Q: The target is 15730_t:CDS:1 from Acaulospora morrowiae: MQFDKLMENIENLNLDTELLDRTTPKINWKGQPLSISHLPHYDALHSKEAHVASTLRLTPIQYLTSKNTLVSSARRYIQKSLPFRKSDAQKLLRIDVNKASKLWEFFMQVKWI

The starting antibody Fv, numbered sequentially along each chain, is: VH: DVQLQESGPSLVKPSQTLSLTCSVTGDPDTSGKNSWIRKFPGNRLEYMGYVMPHEPTYYNPSLKSRISITRDTSKNQYYLDLNSVTTEDTATYYCANRSLGYWGQGTLVTVSA VL: DIVLTQSPATLSVTPGNSVSLSCRASQSVGRRLHWYQQKSHESPRLLIKFASFRASGIPSRFSGSGSGTDFTLSINSVETEDFGMYFCQQSHRNPRTFGGGTKLEIK

Folding the sequences together gives this model.
């Protein structure tokens, strides 16, 4: 998927950043944070999203792709009256299953899912 | 191949409610925002708010509780109501969708005694 | 609200020359900054989305750059149909806001 299409899809999710602005992400990881500020598309992340991506050792594009997939899938589950569980995120994302779980927790914290 | 067209009165008296309709034809998009924007004399643009499926309607705080945006999906129509208008509400009113990629032609509404 | 300040307010150019239009945000908007053209008696037309991506059907003489707070719209070899108003718009936070515009006119 081209980056501009990815961003357009994310924009259409209509995510509220006001709660994110007031939230301190409860995120940790065993390894050192990844330095991502020099990577392509870093400036497309909210500063707290950049912290989460860096902590989970995800590049900006990996984070944005995971965000789009996870949030859009959660909305489809809600439309079908199905719970969207941490294990669903693990199955849907093409990243480390523990990173997927941490993303699920973060998105729950900021009410995006 | 989406077409939007605004309709409604061109003249409204102060203290009355301004009511406009946006009619959408062509390829329907049921997932995005349907927005209202106005352009004041002097080229100042103001984003007024939006309605979209399955989400709360958004209103610009500058309009406080004067604004209502609703939809009738069976008619592919979207509505703007702006209560208690003054001469400062004189503007060209636009509806737009798909991340402001498609705009109606605009309708000038003059508020005058 | 995020304030977008466009400069200059008016830009006079001879067709064939190139110009740059500035948009400055009061706080970072990342890359969620978009550019529109509006000619007299017409609706706004989306030119550039997400700072640097041309919308469908937009000529390659239009380009955008910048991120964060400082953004530029460049028009290489201005054509007579390019004269009109240019607006920037941010989608980082509600309310969405627009810049005050730059009028591009013939010198």
């Amino acid at each position: 998927m081209q980056f501009d299409k990815l961003m357009e899809n994310i924009e259409n999710l209509n995510l509220d950043t006001e709660l994110l602005d007031r939230t301190t992400p409860k995120i940790n990881w065993k390894g050192q944070p990844l330095s991502i500020s020099h990577l392509p598309h870093y400036d497309a992340l909210h500063s707290k999203e950049a912290h989460v991506a860096s902590t989970l050792r995800l590049t900006p594009i990996q984070y944005l792709t995971s965000k789009n997939t996870l949030v859009s899938s959660a909305r489809r589950y809600i439309q079908k009256s199905l719970p969207f569980r941490k294990s669903d995120a693990q199955k849907l994302l093409r990243i480390d299953v523990n990173k997927a779980s941490k993303l699920w927790e973060f998105f729950m914290q900021v009410k995006w899912i | 191949d989406v077409q939007l067209q605004e309709s409604g009165p061109s003249l409204v008296k102060p203290s009355q409610t301004l009511s406009l309709t946006c009619s959408v034809t062509g390829d329907p998009d049921t997932s995005g925002k349907n927005s209202w924007i106005r352009k004041f004399p002097g080229n100042r643009l103001e984003y007024m708010g939006y309605v979209m499926p399955h989400e709360p309607t958004y209103y610009n705080p500058s309009l406080k509780s004067r604004i209502s945006i609703t939809r009738d999906t069976s008619k592919n129509q979207y509505y703007l109501d702006l209560n208690s208008v003054t001469t400062e509400d004189t503007a060209t009113y636009y509806c737009a969708n798909r991340s402001l990629g498609y705009w109606g032609q605009g309708t000038l509404v003059t508020v005058s005694a | 609200d995020i304030v977008l300040t466009q400069s200059p307010a008016t830009l006079s150019v001879t067709p064939g020359n190139s110009v740059s239009l500035s948009c400055r945000a009061s706080q970072s908007v990342g890359r969620r900054l978009h550019w529109y053209q509006q000619k007299s008696h017409e609706s706004p037309r989306l030119l550039i989305k997400f700072a640097s991506f041309r919308a469908s059907g937009i000529p390659s003489r239009f380009s955008g750059s910048g991120s964060g707070t400082d953004f530029t719209l460049s028009i290489n070899s201005v054509e007579t149909e390019d004269f009109g108003m240019y607006f920037c718009q941010q989608s980082h936070r509600n309310p969405r806001t627009f810049g005050g515009g730059t009028k591009l006119e013939i010198k």

A: Every structure and binding outcome here is computed, not measured.

Q: Light-chain Phe53 in CDR-L2 rests on target Phe3 and Asp4, and Arg96 in CDR-L3 forms a salt bridge with target Glu11. Do Phe53→Tyr and Arg96→His together hurt binding?

A: Yes, predicted binding suffers, and the starting design remains the incumbent. No reliable pose emerges, so the new contacts are unknown. Histidine is shorter than arginine and mostly uncharged, which could cost the salt bridge, but this design cannot separate the mutations.

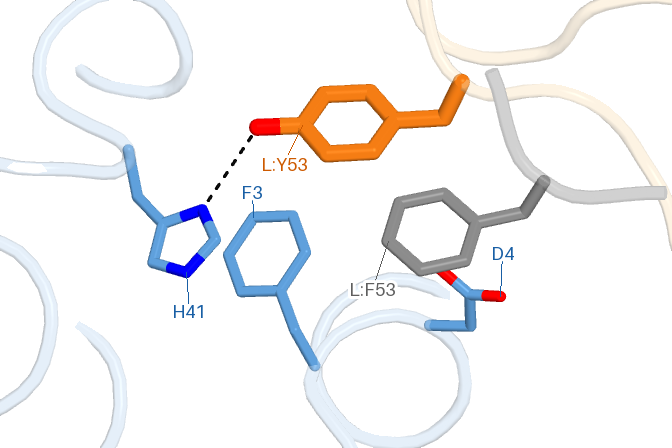
Light-chain Phe53→Tyr near target Phe3, Asp4 and His41, with the old side chain gray, the new one orange and target residues blue. Only one of the repeated predictions is pictured each time, with dashes for its possible hydrogen bonds; only those that persist from model to model count as bonds in the text.

Q: Light-chain Arg31 in CDR-L1 lies against target Asp43. Does Arg31→Ile strengthen or weaken the complex?

A: It strengthens the modelled complex greatly, and this design becomes the incumbent. Ile31 keeps the Asp43 contact and adds target Phe3 and Ala44. Despite the nearby acid, this spot seems to suit a branched hydrocarbon that can nestle against nonpolar neighbors.

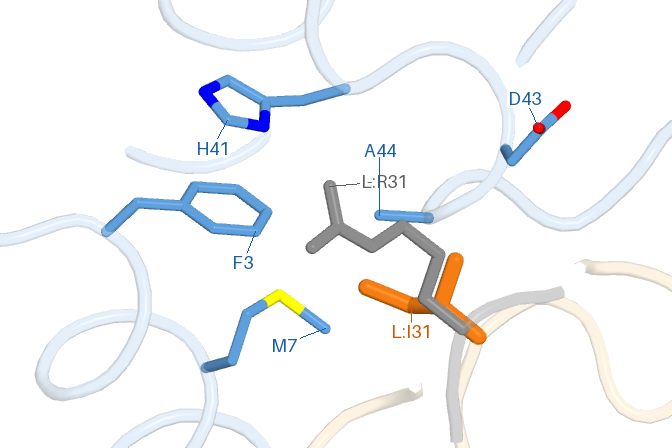
Light-chain Arg31→Ile beside target Phe3, Met7, Asp43 and Ala44.

Q: Light-chain Ser91 in CDR-L3 hydrogen-bonds to target Glu11, and Phe53 covers target Phe3 and Asp4. What happens with Phe53→Val plus Ser91→His?

A: Predicted binding decreases, so the incumbent stands. His91 preserves the hydrogen bond, but Val53 touches only Asp4. Heavy-chain Tyr50 and His54 also lose their packing on target Asn14 and Gln79, respectively. Valine may be too short to reach Phe3, though either mutation could be responsible.

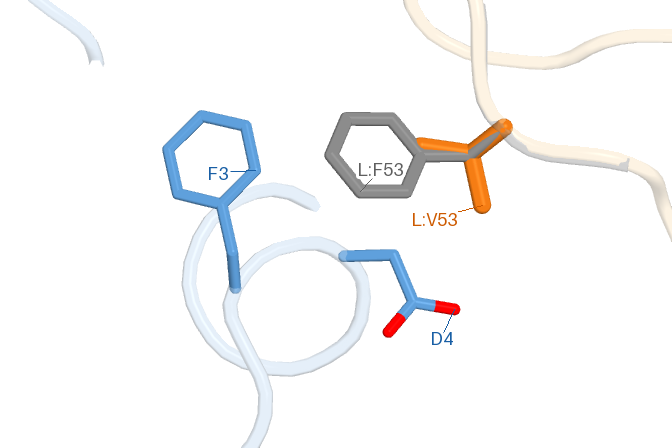
Light-chain Phe53→Val beside target Phe3 and Asp4.

Q: Does binding rise if light-chain Phe53→Asn alone replaces that ring on target Phe3 and Asp4?

A: No, it is predicted to fall steeply, and the mutation is dropped. Asn53 hydrogen-bonds to Asp4 but leaves Phe3, while light-chain framework residue Lys49 loses its packing and salt bridge with Asp4. Heavy-chain Lys33 gains packing on target Asn14. The new polar contact apparently cannot replace an aromatic ring's broad surface.

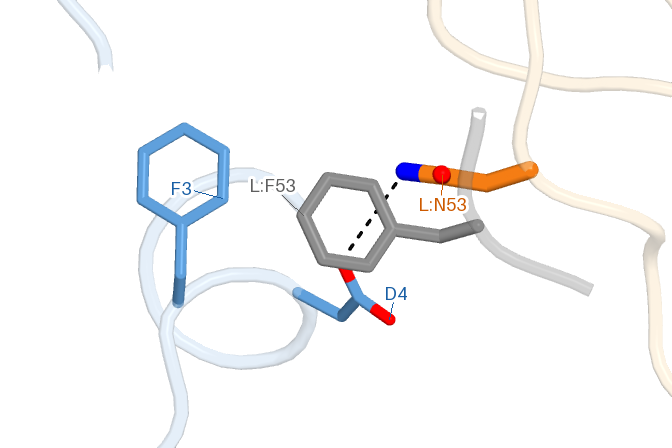
Light-chain Phe53→Asn beside target Phe3 and Asp4.

Q: With light-chain Phe53 still on target Phe3 and Asp4, and Ser91 bonded to target Glu11, is binding lower or higher after Phe53→Ser and Ser91→Tyr?

A: Much lower in the prediction, leaving the incumbent in place. Ser53 behaves like asparagine, bonding to Asp4 and abandoning Phe3. Tyr91 packs against Glu11 without the hydrogen bond. Light-chain Arg32 loses its salt bridge to Glu11, instead bonding to the target's Ala44 backbone, and Lys49 again releases Asp4. Losing the ring probably matters, but Tyr91 may contribute.

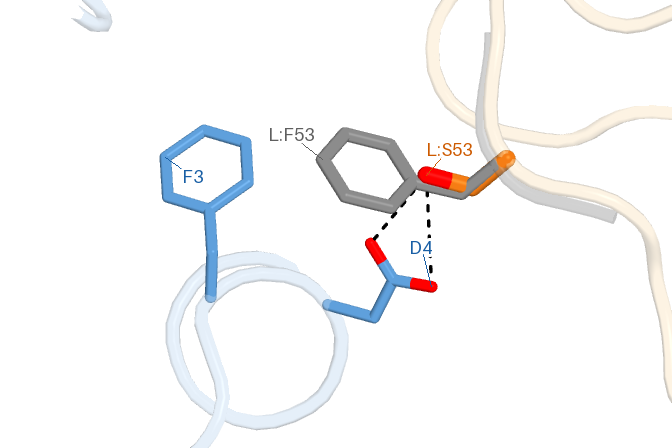
Light-chain Phe53→Ser beside target Phe3 and Asp4.

Q: Heavy-chain Arg98 in CDR-H3 only grazes target Asn12, while light-chain Ile31 contacts target Phe3, Asp43 and Ala44. Are Arg98→Gln and Ile31→Met bad news for binding?

A: Yes, expected binding suffers, and neither is kept. Gln98 finds no stable partner. Met31 retains isoleucine's contacts and adds a backbone-to-backbone hydrogen bond with Asp43, while heavy-chain Lys33 loses its bond to target Asn14. These mixed changes do not clearly explain the decline.

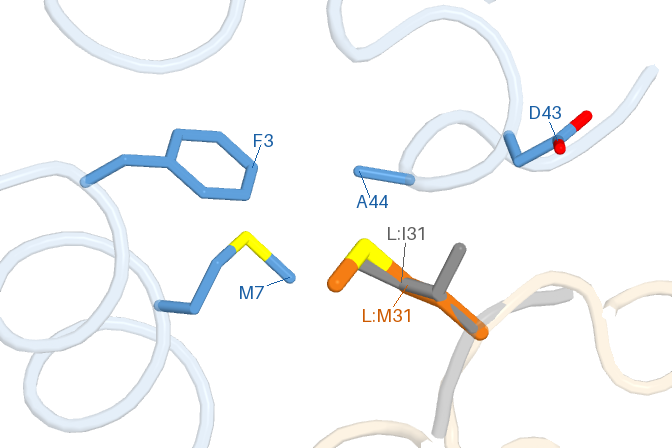
Light-chain Ile31→Met beside target Phe3, Met7, Asp43 and Ala44.

Q: Does light-chain Ile31→Val, trimming the side chain that touches target Phe3, Asp43 and Ala44, hurt binding?

A: Yes, it hurts computed binding, so isoleucine stays. Val31 holds Asp43 and Ala44 but misses Phe3, and light-chain Lys49 stops packing against target Asp4. Valine is just one carbon smaller, which suggests that reach matters here as well as hydrophobicity.

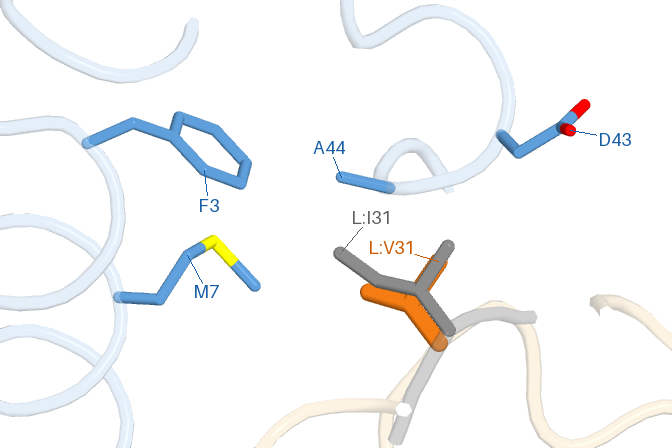
Light-chain Ile31→Val beside target Phe3, Met7, Asp43 and Ala44.

Q: Heavy-chain Lys33 in CDR-H1 hydrogen-bonds to target Asn14, and His54 in CDR-H2 leans on target Gln79. Do Lys33→Gln and His54→Leu strengthen or weaken the complex?

A: Neither, by prediction, and the incumbent is retained. Leu54 still leans on Gln79, while Gln33 merely brushes target Asn12. Heavy-chain Arg98 now packs against Asn14 and hydrogen-bonds to it, perhaps making up for the lysine.

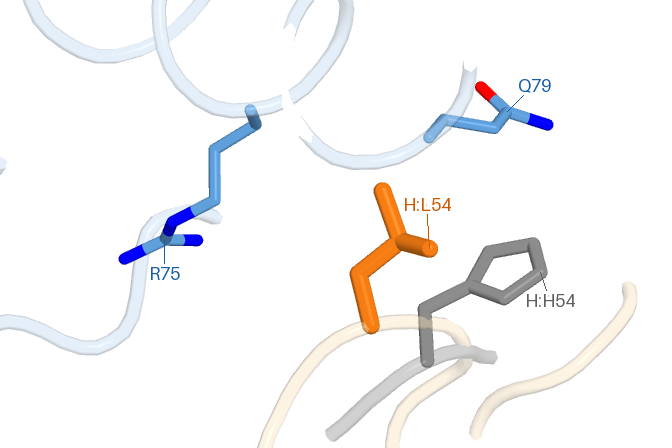
Heavy-chain His54→Leu near target Arg75 and Gln79.

Q: Light-chain Gly30 in CDR-L1 hardly touches target Asp43, and His92 in CDR-L3 only skims target Thr17 and His46. What happens with Gly30→Tyr and His92→Phe?

A: Predicted binding increases, making this the new incumbent. Tyr30 packs against target Leu45 and His46 and hydrogen-bonds to the Ser47 backbone. Phe92 packs against Thr17 and His46, and its backbone bonds to Thr17, as does neighboring light-chain Arg93. The rings plausibly fill underused space around His46, though their separate contributions are unknown.

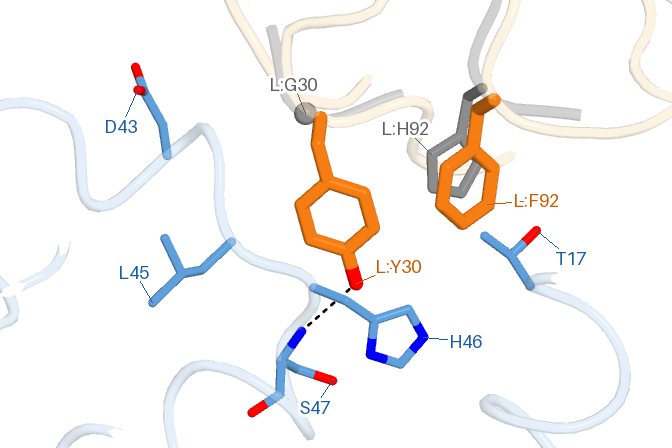
Light-chain Gly30→Tyr and His92→Phe near target Thr17, Leu45, His46 and Ser47.

Q: Heavy-chain Tyr50 in CDR-H2 rests against target Asn14, and light-chain Arg32 in CDR-L1 pairs with target Glu11. Does binding rise after Tyr50→Ala and Arg32→Tyr?

A: No, the prediction stays flat, and neither is adopted. Ala50 has no lasting contact. Tyr32 trades the salt bridge for packing on target Met7 and Ala44, plus a bond to the Ala44 backbone. Light-chain Asn94 bonds to Asn14 as heavy-chain Lys33 lets go. Gains and losses may simply cancel.

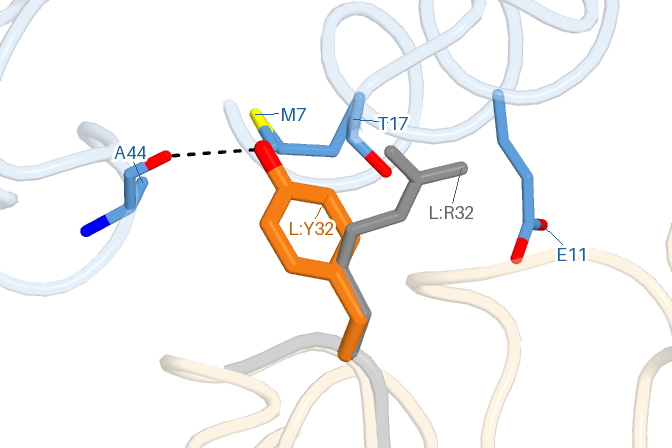
Light-chain Arg32→Tyr near target Met7, Glu11, Thr17 and Ala44.

Q: Light-chain Phe50 in CDR-L2 spans target Met7, Glu8 and Glu11. Is binding lower or higher after Phe50→Met?

A: Lower, as modelled, so phenylalanine remains. Met50 keeps Met7 and Glu11 but loses Glu8, and a new hydrogen bond from heavy-chain His54 to target Gln79 does not make up the difference. A flexible chain probably covers this helix face less well than the phenyl ring.

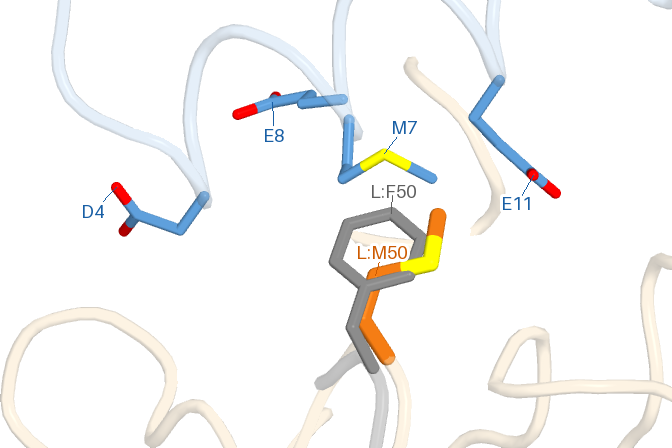
Light-chain Phe50→Met beside target Asp4, Met7, Glu8 and Glu11.

Q: Is light-chain Phe53→Tyr on its own, at the contact with target Phe3 and Asp4, bad news?

A: No, it is neutral news for predicted binding, and the incumbent keeps Phe53. Tyr53 touches the same residues, so the ring seems to be what counts. This casts suspicion on light-chain Arg96→His in the first design, although the background differed.

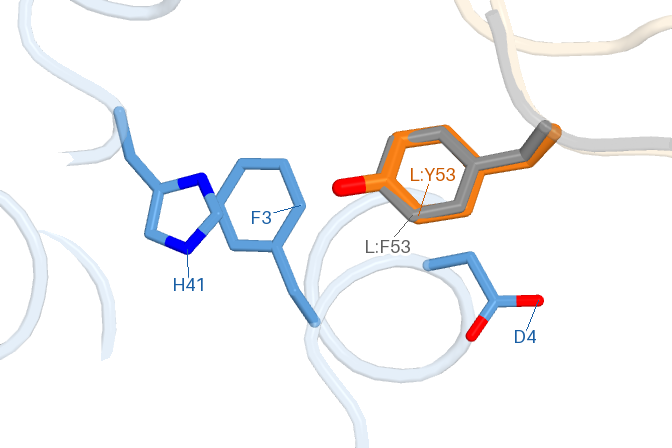
Light-chain Phe53→Tyr near target Phe3, Asp4 and His41.

Q: Light-chain Ile31 now contacts target Phe3, Met7, Asp43 and Ala44, while Phe53 sits on Phe3 and Asp4. Does combining Ile31→Arg with Phe53→Tyr hurt binding?

A: Yes, computed binding drops, and the pair is discarded. Tyr53 preserves its contacts. Arg31 still touches Asp43 and Ala44 and even forms a salt bridge with Asp43, but loses Phe3 and Met7. Since tyrosine alone is neutral, arginine is the likely cause: nonpolar packing appears to outweigh charge pairing here.

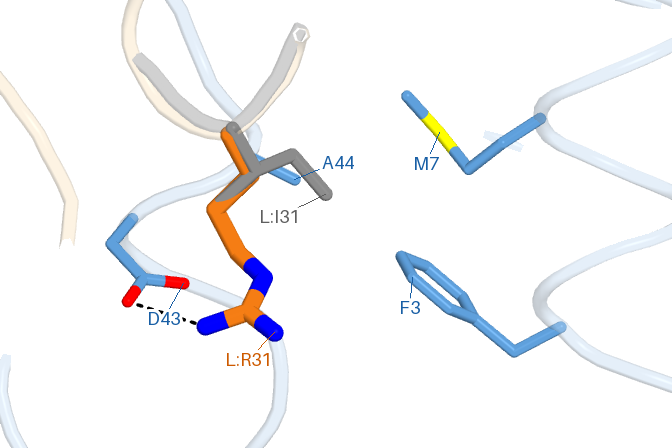
Light-chain Ile31→Arg beside target Phe3, Met7, Asp43 and Ala44.

Q: Heavy-chain Tyr50 touches target Asn14, and light-chain Phe50 touches target Met7, Glu8 and Glu11. Do heavy-chain Tyr50→Val and light-chain Phe50→Trp strengthen or weaken the complex?

A: They weaken the predicted complex, so the incumbent holds. Val50 makes no steady contact, and Trp50 exchanges Glu8 for target Asp4. Light-chain Lys49 loses its salt bridge to Glu8, and heavy-chain Asp29 comes near that same acid, a possible repulsion. The bulkier ring may shift the interface, but the valine could also be to blame.

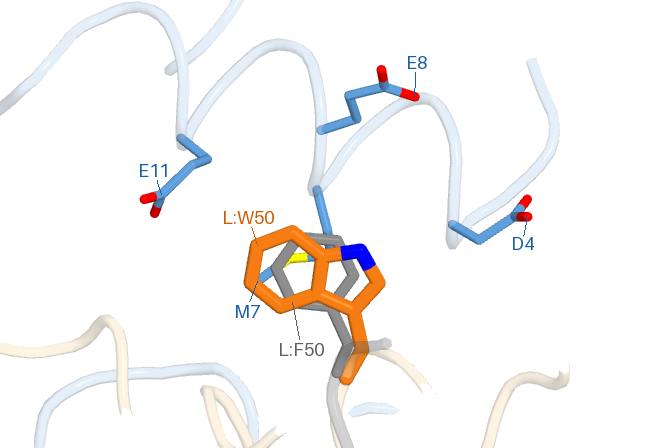
Light-chain Phe50→Trp beside target Asp4, Met7, Glu8 and Glu11.

Q: Light-chain Tyr30 engages target Leu45, His46 and the Ser47 backbone, and Arg96 pairs with target Glu11. What happens with Tyr30→Arg and Arg96→Lys?

A: Expected binding decreases, and neither is carried forward. Arg30 packs on Leu45 and bonds to its backbone but gives up His46 and Ser47. Lys96, though still positive, has no stable target contact, and light-chain Phe92 stops packing on target Thr17. Both the lost ring and the lost salt bridge could contribute.

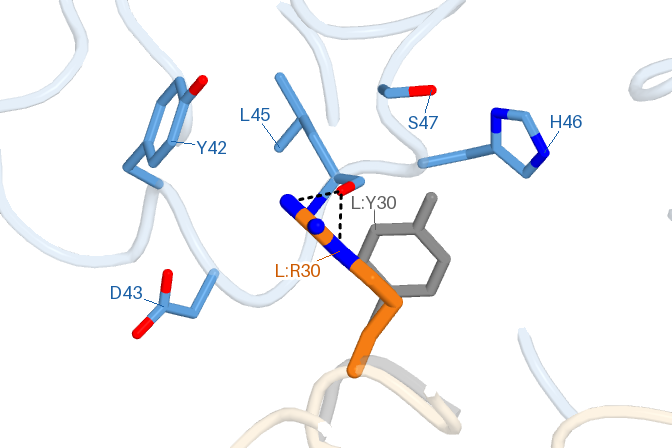
Light-chain Tyr30→Arg near target Asp43, Leu45, His46 and Ser47.

Q: Which design is best overall?

A: The one carrying light-chain Gly30→Tyr, Arg31→Ile and His92→Phe. It has a confidently modelled interface and far better predicted binding than the start. Its sequence is: VH: DVQLQESGPSLVKPSQTLSLTCSVTGDPDTSGKNSWIRKFPGNRLEYMGYVMPHEPTYYNPSLKSRISITRDTSKNQYYLDLNSVTTEDTATYYCANRSLGYWGQGTLVTVSA VL: DIVLTQSPATLSVTPGNSVSLSCRASQSVYIRLHWYQQKSHESPRLLIKFASFRASGIPSRFSGSGSGTDFTLSINSVETEDFGMYFCQQSFRNPRTFGGGTKLEIK

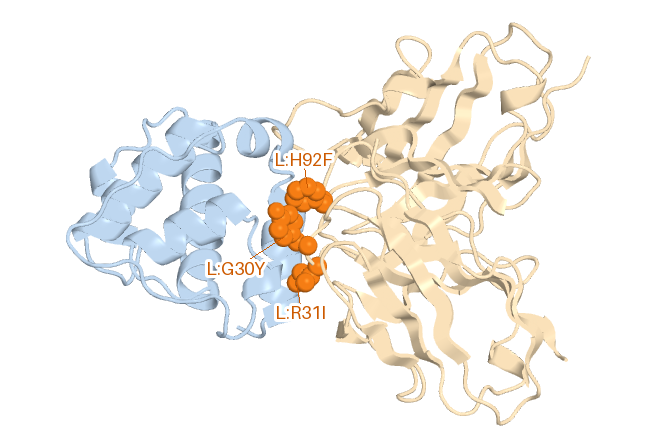
The whole final complex, with the target pale blue, the binder pale orange and side chains that differ from the start as orange spheres.

Q: What does this target want from a binder?

A: The predictions favor close nonpolar packing, mostly from the light chain. Position 31 suits isoleucine, reaching target Phe3 and Met7 alongside Asp43 and Ala44. Position 53 wants phenylalanine or tyrosine over Phe3 and Asp4, and position 50 does best with phenylalanine across Met7, Glu8 and Glu11. Tyr30 and Phe92 are favored as a pair around target His46.

Positive light-chain residues complement the target's acids: Lys49 meets Asp4 and Glu8, Arg93 meets Asp21, and Arg32 and Arg96 meet Glu11. Both designs replacing Arg96 fare worse, though each has another mutation.

On the heavy chain, Lys33 and Tyr50 meet target Asn14, His54 meets Gln79, Glu55 pairs with Arg75, and Ser99 bonds to Asn12. Positions 33, 50 and 54 tolerate some paired changes.

The predictions argue against valine or arginine at light-chain 31, small or non-aromatic residues at 53, and methionine at 50. Above all, they disfavor giving up packing on target Phe3 in exchange for a hydrogen bond or salt bridge.